Minibinder design against a TfoX N-terminal domain-containing protein

This site on a TfoX N-terminal domain-containing protein from Pseudolysinimonas posed a problem of mixed chemistry. Its strands and loops placed flexible methionines and aromatic rings among charged side chains, so a binder had to cover greasy surface without stranding polar groups. All structures and binding outcomes here were computed, not measured.

Target sequence: MTDAMSEFDKVVETLGPEVERRKMMGSPILMRDGKMVACLNGDLLAVKLGRNRPEHAEALKVPGAATWSPQPSRRGFTDWVGMPLAASGVWLDWVRTAIDLADEAALTAASKPAKPRTGKPGGGGGGGGI

Starting binder, a helical protein of 81 residues: SEEKIIFRIFEILYDKLLEEKEEKGLNDKELEKQADKLFDEFFKKAKNNEDEYGEYYEVMKKMKKSKDYNIFKEFLIMYVQ

Backbone model:
Amino acid sequence: MTDAMSEFDKVVETLGPEVERRKMMGSPILMRDGKMVACLNGDLLAVKLGRNRPEHAEALKVPGAATWSPQPSRRGFTDWVGMPLAASGVWLDWVRTAIDLADEAALTAASKPAKPRTGKPGGGGGGGGI
Amino acid sequence: SEEKIIFRIFEILYDKLLEEKEEKGLNDKELEKQADKLFDEFFKKAKNNEDEYGEYYEVMKKMKKSKDYNIFKEFLIMYVQ
């Protein structure tokens, strides 16, 4: 029988230098230029596709796929789509999609000039200490 | 151990960041900036209170010098989002 780590390892081996495999708090993760694009949680591979992206909606058509959060109570509209082990045959393609989206977002952020803001930030970040 | 300290730092920052996201309605870009701010504030507190937080200070200092901080931050945001 297949297991999730074995299928994840195959994806990582195929991607090679396209990603950096790391581990955080017991979960294997894939990083692309400082951004997390995938996280293995048990038998589920979560891929970061951006909640407003057409790729996100398309990924939800994969059998057993759903929006995902490590916090079950927070699985409404998230950037992450969780894909079950039974769908591991498509894991590679969807991680590559997540890589492409991460690259696109990085290029967009790097090309934006600084512009004056017309609205107020929502109270700012001065919340006090830990 | 070091891993236990990382978990503890994560719990502290998660509680603070989630509270602020919900109170202030932080969007995704604001979450990243706020995470950096909260980490830095705790880092400074730990530096200034080494008798009580010395182990935290050493772990956080190591994280800031490496890719571990960026991975930690991405993981934290995934939980809060």
């Amino acid at each position: 029988m297949t297991d999730a780590m074995s299928e994840f390892d195959k994806v990582v081996e195929t991607l090679g230098p396209e990603v950096e495999r790391r581990k955080m708090m017991g979960s294997p993760i894939l990083m692309r230029d400082g951004k997390m694009v995938a996280c293995l949680n048990g038998d589920l591979l979560a891929v970061k596709l951006g909640r407003n992206r057409p790729e996100h909606a398309e990924a939800l058509k994969v059998p057993g796929a759903a929006t995902w959060s490590p916090q079950p109570s927070r699985r409404g509209f998230t950037d992450w789509v969780g894909m079950p082990l039974a769908a591991s045959g498509v894991w590679l393609d969807w991680v590559r999609t997540a890589i492409d989206l991460a690259d696109e977002a990085a290029l967009t952020a790097a090309s934006k000039p600084a512009k004056p803001r017309t609205g107020k930030p929502g109270g700012g970040g001065g919340g006090g200490g830990i | 151990s070091e891993e236990k300290i990382i978990f503890r730092i994560f719990e502290i920052l998660y509680d603070k960041l989630l509270e602020e996201k919900e109170e202030k309605g932080l969007n995704d870009k604001e979450l990243e900036k706020q995470a950096d701010k909260l980490f830095d504030e705790f880092f400074k507190k730990a530096k200034n209170n080494e008798d009580e937080y010395g182990e935290y200070y050493e772990v956080m200092k190591k994280m800031k010098k490496s890719k571990d901080y960026n991975i930690f931050k991405e993981f934290l945001i995934m939980y809060v989002q």

Each round made substitutions in the parent, meaning the best binder up to that point.

Round 1. Lys16→Leu/Phe42→Asn/Val80→Gln changed two positions with no steady target contact, plus a helix 4 valine whose backbone hydrogen-bonded to target Arg74. Following these substitutions, the target was predicted to be bound far worse than by the parent. No reliable pose emerged. The contacts did not explain this, though losing a phenylalanine may have loosened the binder's own fold.

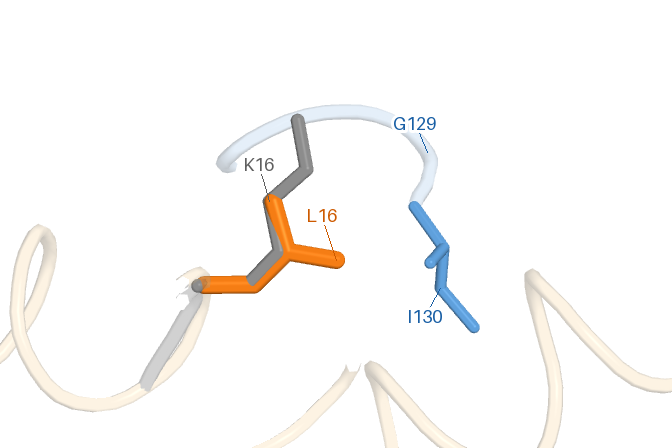
Lys16→Leu laid onto the parent's pose near target Gly129 and Ile130, with the old side chain gray, the new one orange and target residues blue. Only one of the repeated predictions is pictured each time, with dashes for its possible hydrogen bonds; the text follows the consensus of the predictions, so the two can differ.

Round 2. Glu30→Lys/Glu41→Asp/Lys67→Arg altered two noncontacting helix 2 residues and a lysine salt-bridged to target Glu20. Per the run, the set appeared neutral for predicted binding, and the parent stayed. Arg67 kept the bridge, as expected of a conserved charge, but lay close to the like-charged target Arg22.

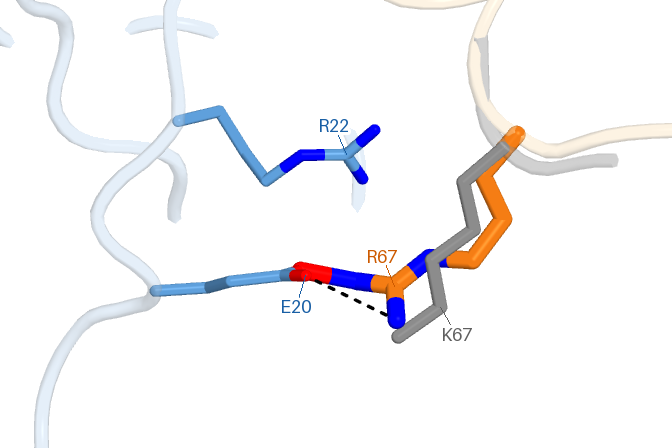
Lys67→Arg with target Glu20 and Arg22.

Round 3. Lys16→Gln/Glu41→Asp/Glu74→Leu touched the interface only through Glu74 on helix 4, which paired with target Lys35, packed on target Met36 and hydrogen-bonded to its backbone. Per the model, affinity probably fell sharply. The binder had no dependable placement. Asp41 had been tolerated in round 2, leaving Gln16 and Leu74 as suspects; leucine could not supply the side-chain hydrogen bond.

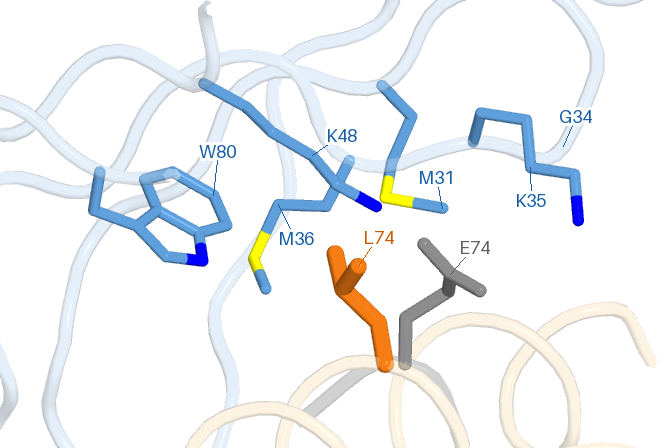
Glu74→Leu laid onto the parent's pose, with target Gly34, Lys35 and Met36.

Round 4. Lys24→Val/Met78→Pro replaced a noncontacting lysine and a methionine resting on target Met36, Pro70 and Trp80. Predicted binding was far weaker than the parent's. The model could not settle on a pose, plausibly because proline both removed a long hydrophobic side chain and disrupted helix 4.

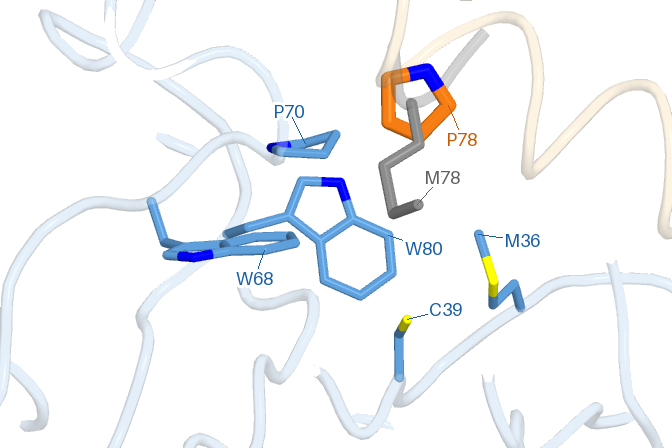
Met78→Pro laid onto the parent's pose, with target Met36, Pro70 and Trp80.

Round 5. Glu58→Lys/Glu74→Gln changed a noncontacting helix 3 residue and the glutamate that engaged target Lys35 and Met36. Per the run, the pair appeared to boost predicted binding, and it became the parent. Gln74 gave up the salt bridge but packed on target Lys35 and Met36 and hydrogen-bonded to the backbone of target Gly34 and Met36. An amide can donate as well as accept hydrogen bonds, which probably suited this exposed backbone, although Lys58 may have contributed.

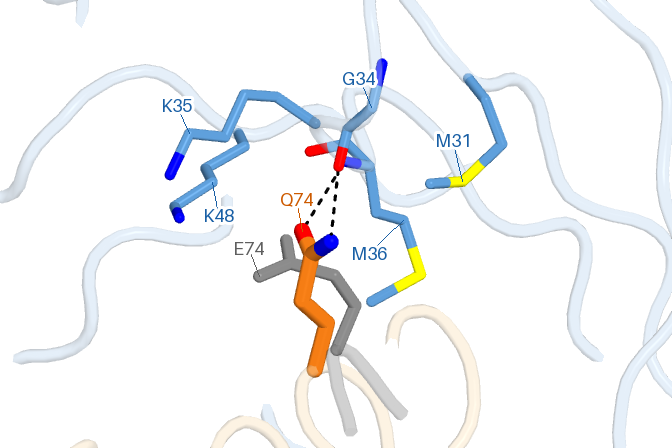
Glu74→Gln with target Gly34, Lys35 and Met36.

Round 6. Phe7→Val/Gln74→Tyr/Tyr79→Glu replaced a helix 1 ring on target Met25, the backbone-binding glutamine, and a helix 4 ring on target Pro70 and Gln71. Per the model, these probably lowered affinity greatly. No pose was trustworthy. Tyr74 may have been too bulky and Glu79 too polar, but their effects were not separated from that of Val7.

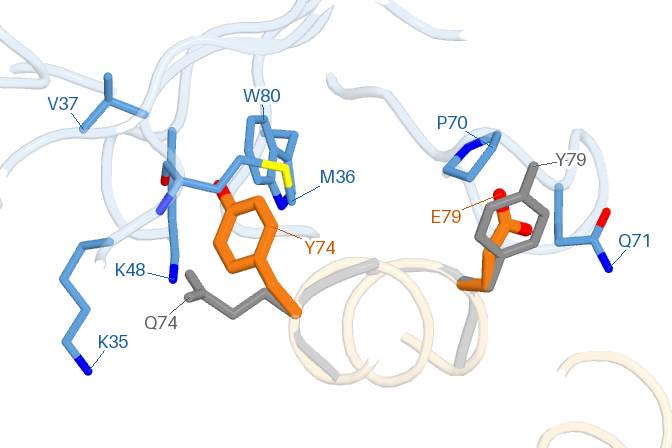
Gln74→Tyr/Tyr79→Glu laid onto the parent's pose, with target Lys35, Met36, Pro70 and Gln71.

Round 7. Tyr14→Ser/Tyr79→Val/Gln81→Asp removed a hydrogen-bond partner of target Gln71, the ring on target Pro70 and Gln71, and the terminal glutamine engaging target Arg51, Arg74 and Asp79. Afterwards, the target was predicted to be held far less well. The binder sat differently, with Ser14 and Val79 making no steady contact and Asp81 forming backbone hydrogen bonds with target Arg51 and Gly128. The smaller side chains probably lacked the reach to hold the earlier arrangement.

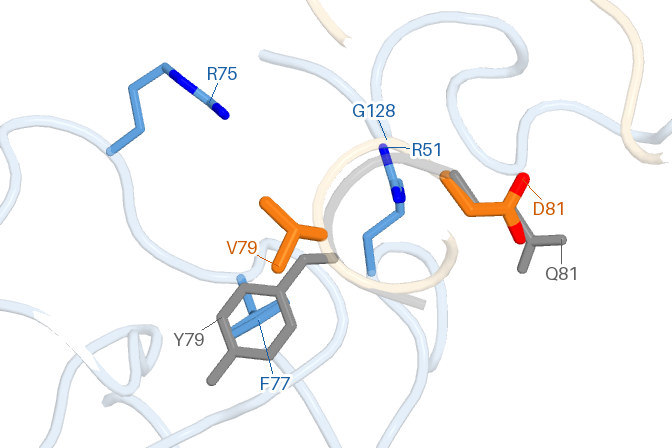
Gln81→Asp/Tyr79→Val with the parent laid onto the new pose, near target Arg51, Phe77 and Gly128.

Round 8. Leu18→Arg/Phe75→Leu/Gln81→Ile changed a leucine grazing target Arg74, a ring lying across target Met24, Met25, Ser27, Met36 and Cys39, and the glutamine hydrogen-bonded to target Asp79. The run suggested severely compromised binding in the predicted complex. Its pose was unresolved. Charge repulsion at Arg18, poorer packing at Leu75 and lost hydrogen bonding at Ile81 were all plausible causes.

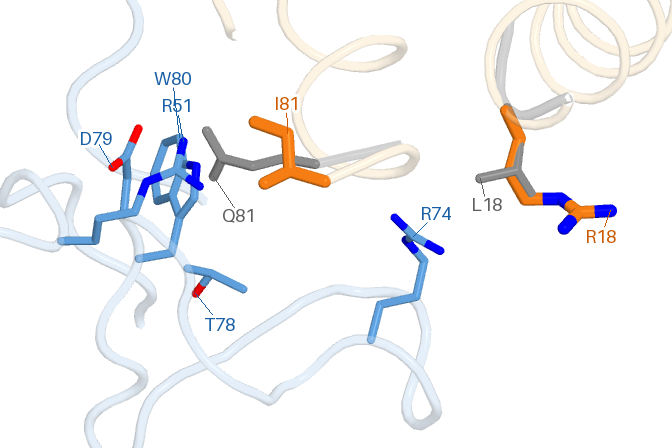
Gln81→Ile/Leu18→Arg laid onto the parent's pose, with target Arg51, Arg74 and Asp79.

Round 9. Lys67→Glu/Ile71→Ser altered the salt-bridge partner of target Glu20 and a helix 4 isoleucine packed on target Arg22, Met24, Ile29 and Met31. Per the model, affinity probably dropped steeply. No credible docking remained. Serine likely left the hydrophobic patch uncovered, while Glu67 would have faced another acid.

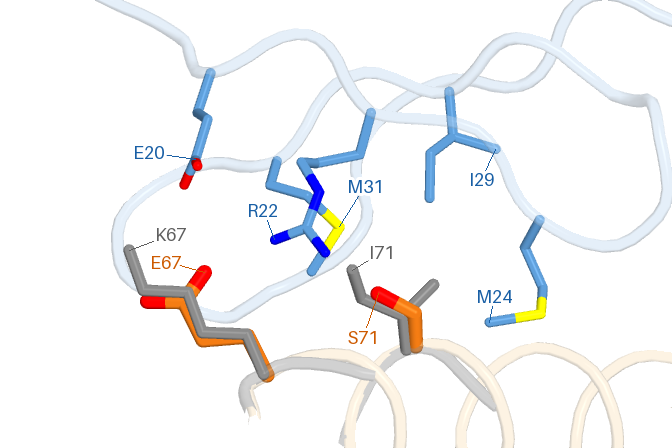
Ile71→Ser/Lys67→Glu laid onto the parent's pose, with target Glu20, Met24, Ile29 and Met31.

Round 10. Phe7→Lys/Glu11→Asn/Phe42→Tyr changed the ring on target Met25 and two residues without steady contacts. Following these substitutions, the target was predicted to be bound better, and the variant became the parent. Lys7 still packed on target Met25, presumably through its hydrocarbon stem. Binder Met78 and Tyr79 gained target Trp68 while losing target Pro70 and Gln71, respectively; binder Leu18 settled on target Arg74, and binder Lys67 lost its salt bridge. The gain could not be traced to one substitution.

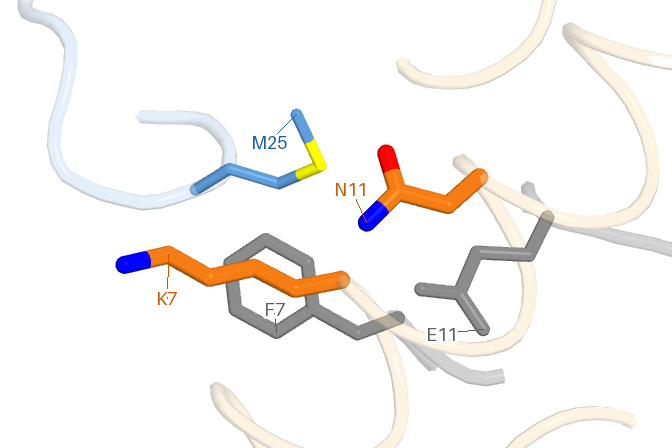
Phe7→Lys/Glu11→Asn with target Met25.

Round 11. Ile71→Pro/Gln74→Glu replaced the isoleucine on the target's Met24, Ile29 and Met31 patch and the glutamine bonded to the target backbone. Per the run, the pair appeared to compromise predicted binding. Pro71 still covered that patch, but Glu74 traded the backbone bonds for target Lys48 and Trp80, and binder Ile6 and Lys7 left target Met25. A new salt bridge apparently did not compensate, and proline may have strained the helix.

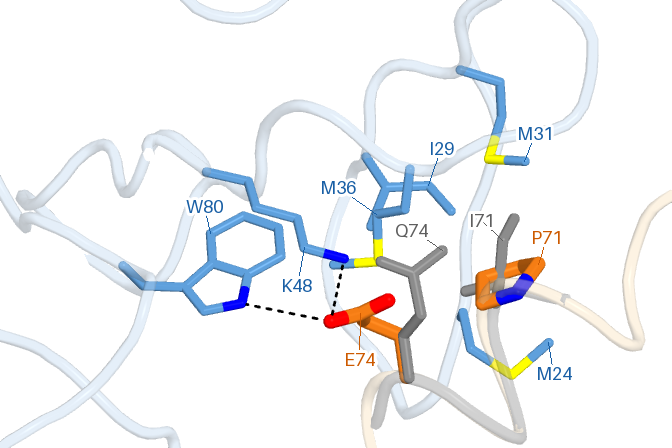
Ile71→Pro/Gln74→Glu with the parent laid onto the new pose, near target Met24, Met36, Lys48 and Trp80.

Round 12. Lys7→Arg/Gln81→Glu changed the lysine on target Met25 and the glutamine that packed on target Arg51, Thr78 and Asp79 and hydrogen-bonded to the last. Per the model, this probably lowered affinity. Arg7 added a hydrogen bond to the target Met25 backbone. Glu81 paired with target Arg51 but put negative charge beside target Asp79, where the amide had bonded, which was a likely cost. The binder's packing on target Trp68 also disappeared.

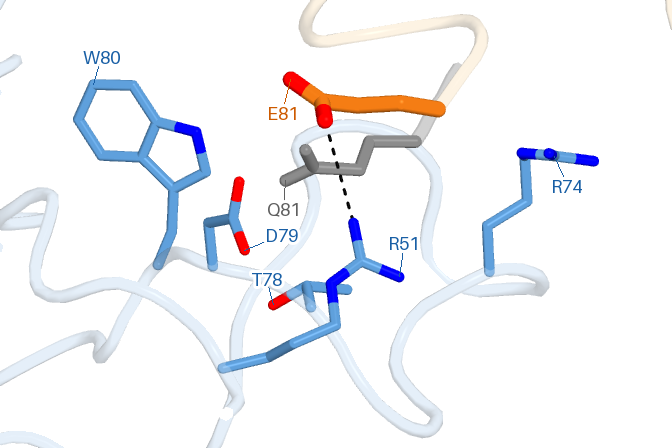
Gln81→Glu with target Arg51, Arg74 and Asp79.

Round 13. Glu23→Lys/Glu50→Lys/Phe75→Met reversed two noncontacting charges and replaced the ring spanning target Met24, Met25, Ser27, Met36 and Cys39. The target was predicted to be bound more tightly, and all three substitutions entered the parent. Met75 packed on target Met24, Met25 and Ile29, and binder Asp68 gained target Met24. A flexible side chain may have fitted this methionine-rich surface better, though the charge reversals could also have been responsible.

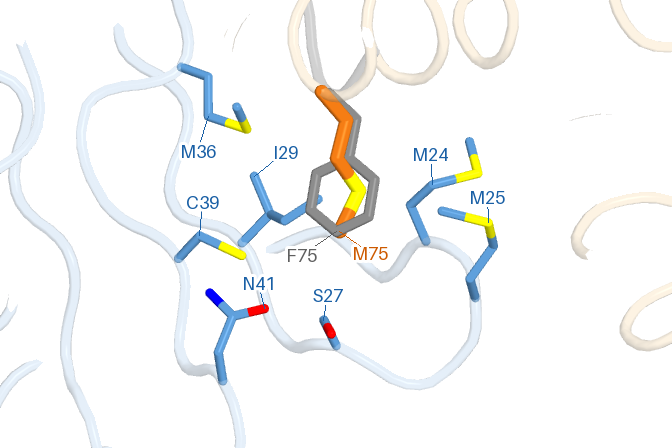
Phe75→Met with target Met24, Met25, Ile29 and Met36.

Round 14. Lys7→Glu/Tyr79→Lys changed the lysine on target Met25 and a tyrosine that now packed on target Trp68 and Pro70 and hydrogen-bonded to target Asn41. Per the run, predicted binding appeared to suffer greatly. Glu7 kept its contact, whereas Lys79 lay on target Pro70 and Gln71 without engaging Trp68 or Asn41. Losing the ring and hydroxyl seemed the likelier cause, although the charge reversal at binder position 7 was not excluded.

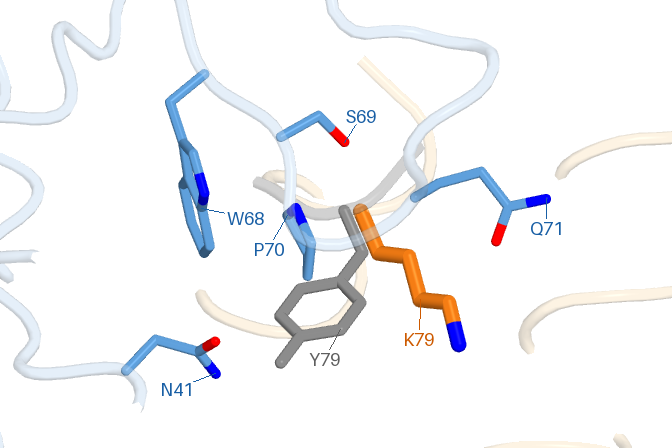
Tyr79→Lys with target Asn41, Trp68, Pro70 and Gln71.

Round 15. Phe10→Thr/Asp68→Met/Gln81→Phe replaced a ring on target Met25, an aspartate salt-bridged to target Arg22, and the glutamine bonded to target Asp79. Per the model, affinity probably declined drastically. The binder found no convincing position, perhaps because packing, charge pairing and hydrogen bonding were weakened together.

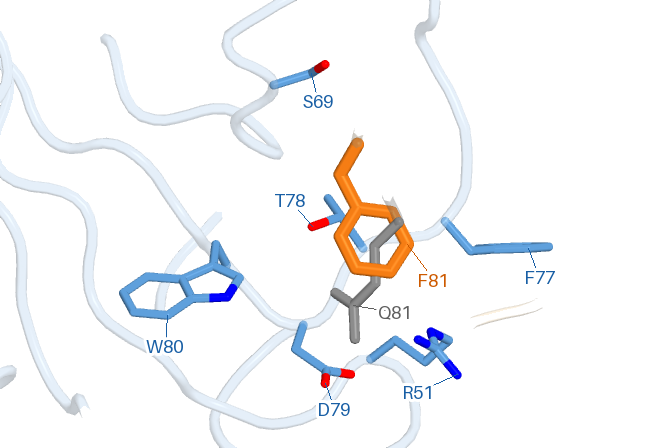
Gln81→Phe laid onto the parent's pose, with target Arg51, Thr78 and Asp79.

Round 16. Lys67→Trp/Met78→Leu changed a lysine that only brushed target Glu20 and Arg22, and the methionine reaching target Met36, Cys39, Trp68 and Trp80. Following these, the target was predicted to be bound worse than by the parent. The pose shifted: Trp67 made only glancing contacts, Leu78 rested on target Phe77 and Trp80, and the salt bridges to target Arg22 and Arg51 broke. Shorter, branched leucine probably could not fill methionine's space.

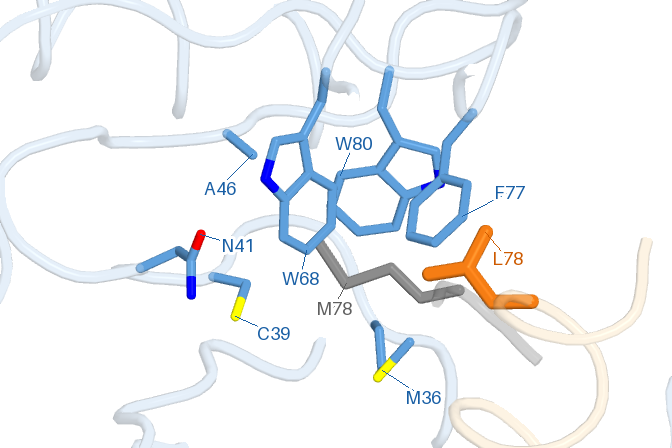
Met78→Leu with target Met36, Cys39, Trp68, Phe77 and Trp80.

Round 17. Glu3→Lys/Gln74→Asn altered a helix 1 residue packed on target Met25 and the glutamine lying along target Gly34, Lys35 and Met36. In the run, predicted binding appeared badly compromised. Lys3 made no steady contact. Asn74 kept the backbone hydrogen bonds but stopped packing on target Lys35, and the salt bridges to target Arg22 and Arg51 were lost. The shorter amide may have pulled the binder out of register, unless Lys3 was the cause.

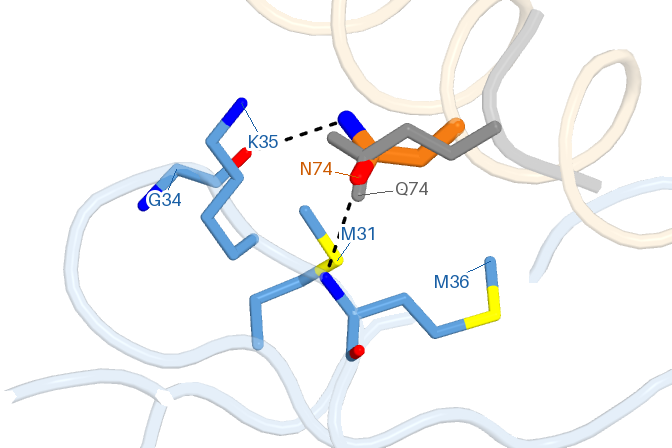
Gln74→Asn with target Gly34, Lys35 and Met36.

Round 18. Asp28→Glu/Asn70→Gln/Met75→Leu changed a helix 2 partner of target Arg51, an asparagine bonded to the target Gly34 backbone, and the methionine on target Met24, Met25 and Ile29. Per the model, affinity probably fell a long way. Glu28 switched to target Lys48, and Leu75 exchanged target Met25 for Met36. Gln70 kept its bond, but binder Gln74 lost its hold on the target backbone, suggesting that even conservative substitutions together upset the fit.

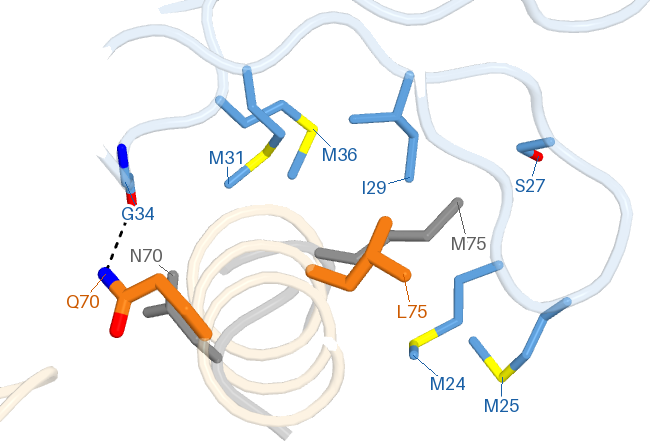
Met75→Leu/Asn70→Gln with target Met24, Met25, Ile29, Gly34 and Met36.

The best design was that of round 13, carrying Phe7→Lys/Glu11→Asn/Glu23→Lys/Phe42→Tyr/Glu50→Lys/Glu58→Lys/Glu74→Gln/Phe75→Met. It was predicted to bind far better than the starting binder, with a confidently modelled interface.

Final binder: SEEKIIKRIFNILYDKLLEEKEKKGLNDKELEKQADKLFDEYFKKAKNNKDEYGEYYKVMKKMKKSKDYNIFKQMLIMYVQ

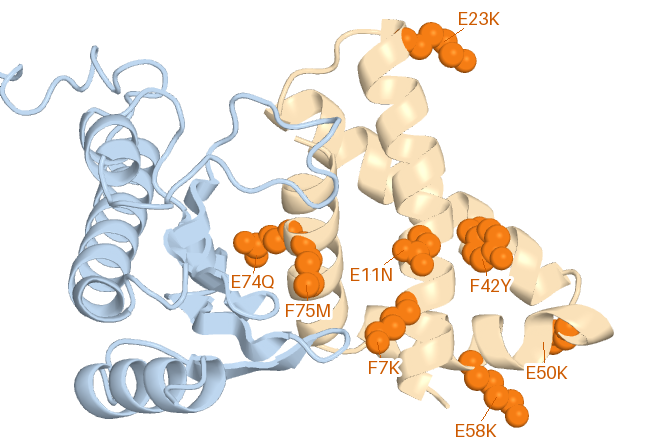
The whole final complex, with the target pale blue, the binder pale orange and side chains that differ from the start as orange spheres.

The predictions favored an interface carried by binder helix 4, though every round combined substitutions, so individual preferences remained inferences. Binder Ile71 and Met75 supplied hydrophobic cover for target Met24, Met25, Ile29 and Met31. The long, unbranched Met78 reached target Met36, Cys39, Trp68 and Trp80, while Tyr79 offered a ring to target Trp68 and Pro70 and a hydrogen bond to target Asn41. Neutral amides of suitable length served the polar groups: binder Asn70 and Gln74 for the backbone around target Gly34, and Gln81 for target Asp79. Binder Asp28 and Asp68 paired with target Arg51 and Arg22, and helix 1 packed on target Met25, where Lys7 could stand in for an aromatic ring.

The predictions disfavored designs with proline in helix 4, serine at binder position 71, leucine at 75 or 78, or any tested replacement of Gln74, Tyr79 or Gln81. Exchanging the glutamines for acids created salt bridges, but those designs were still predicted to bind less well.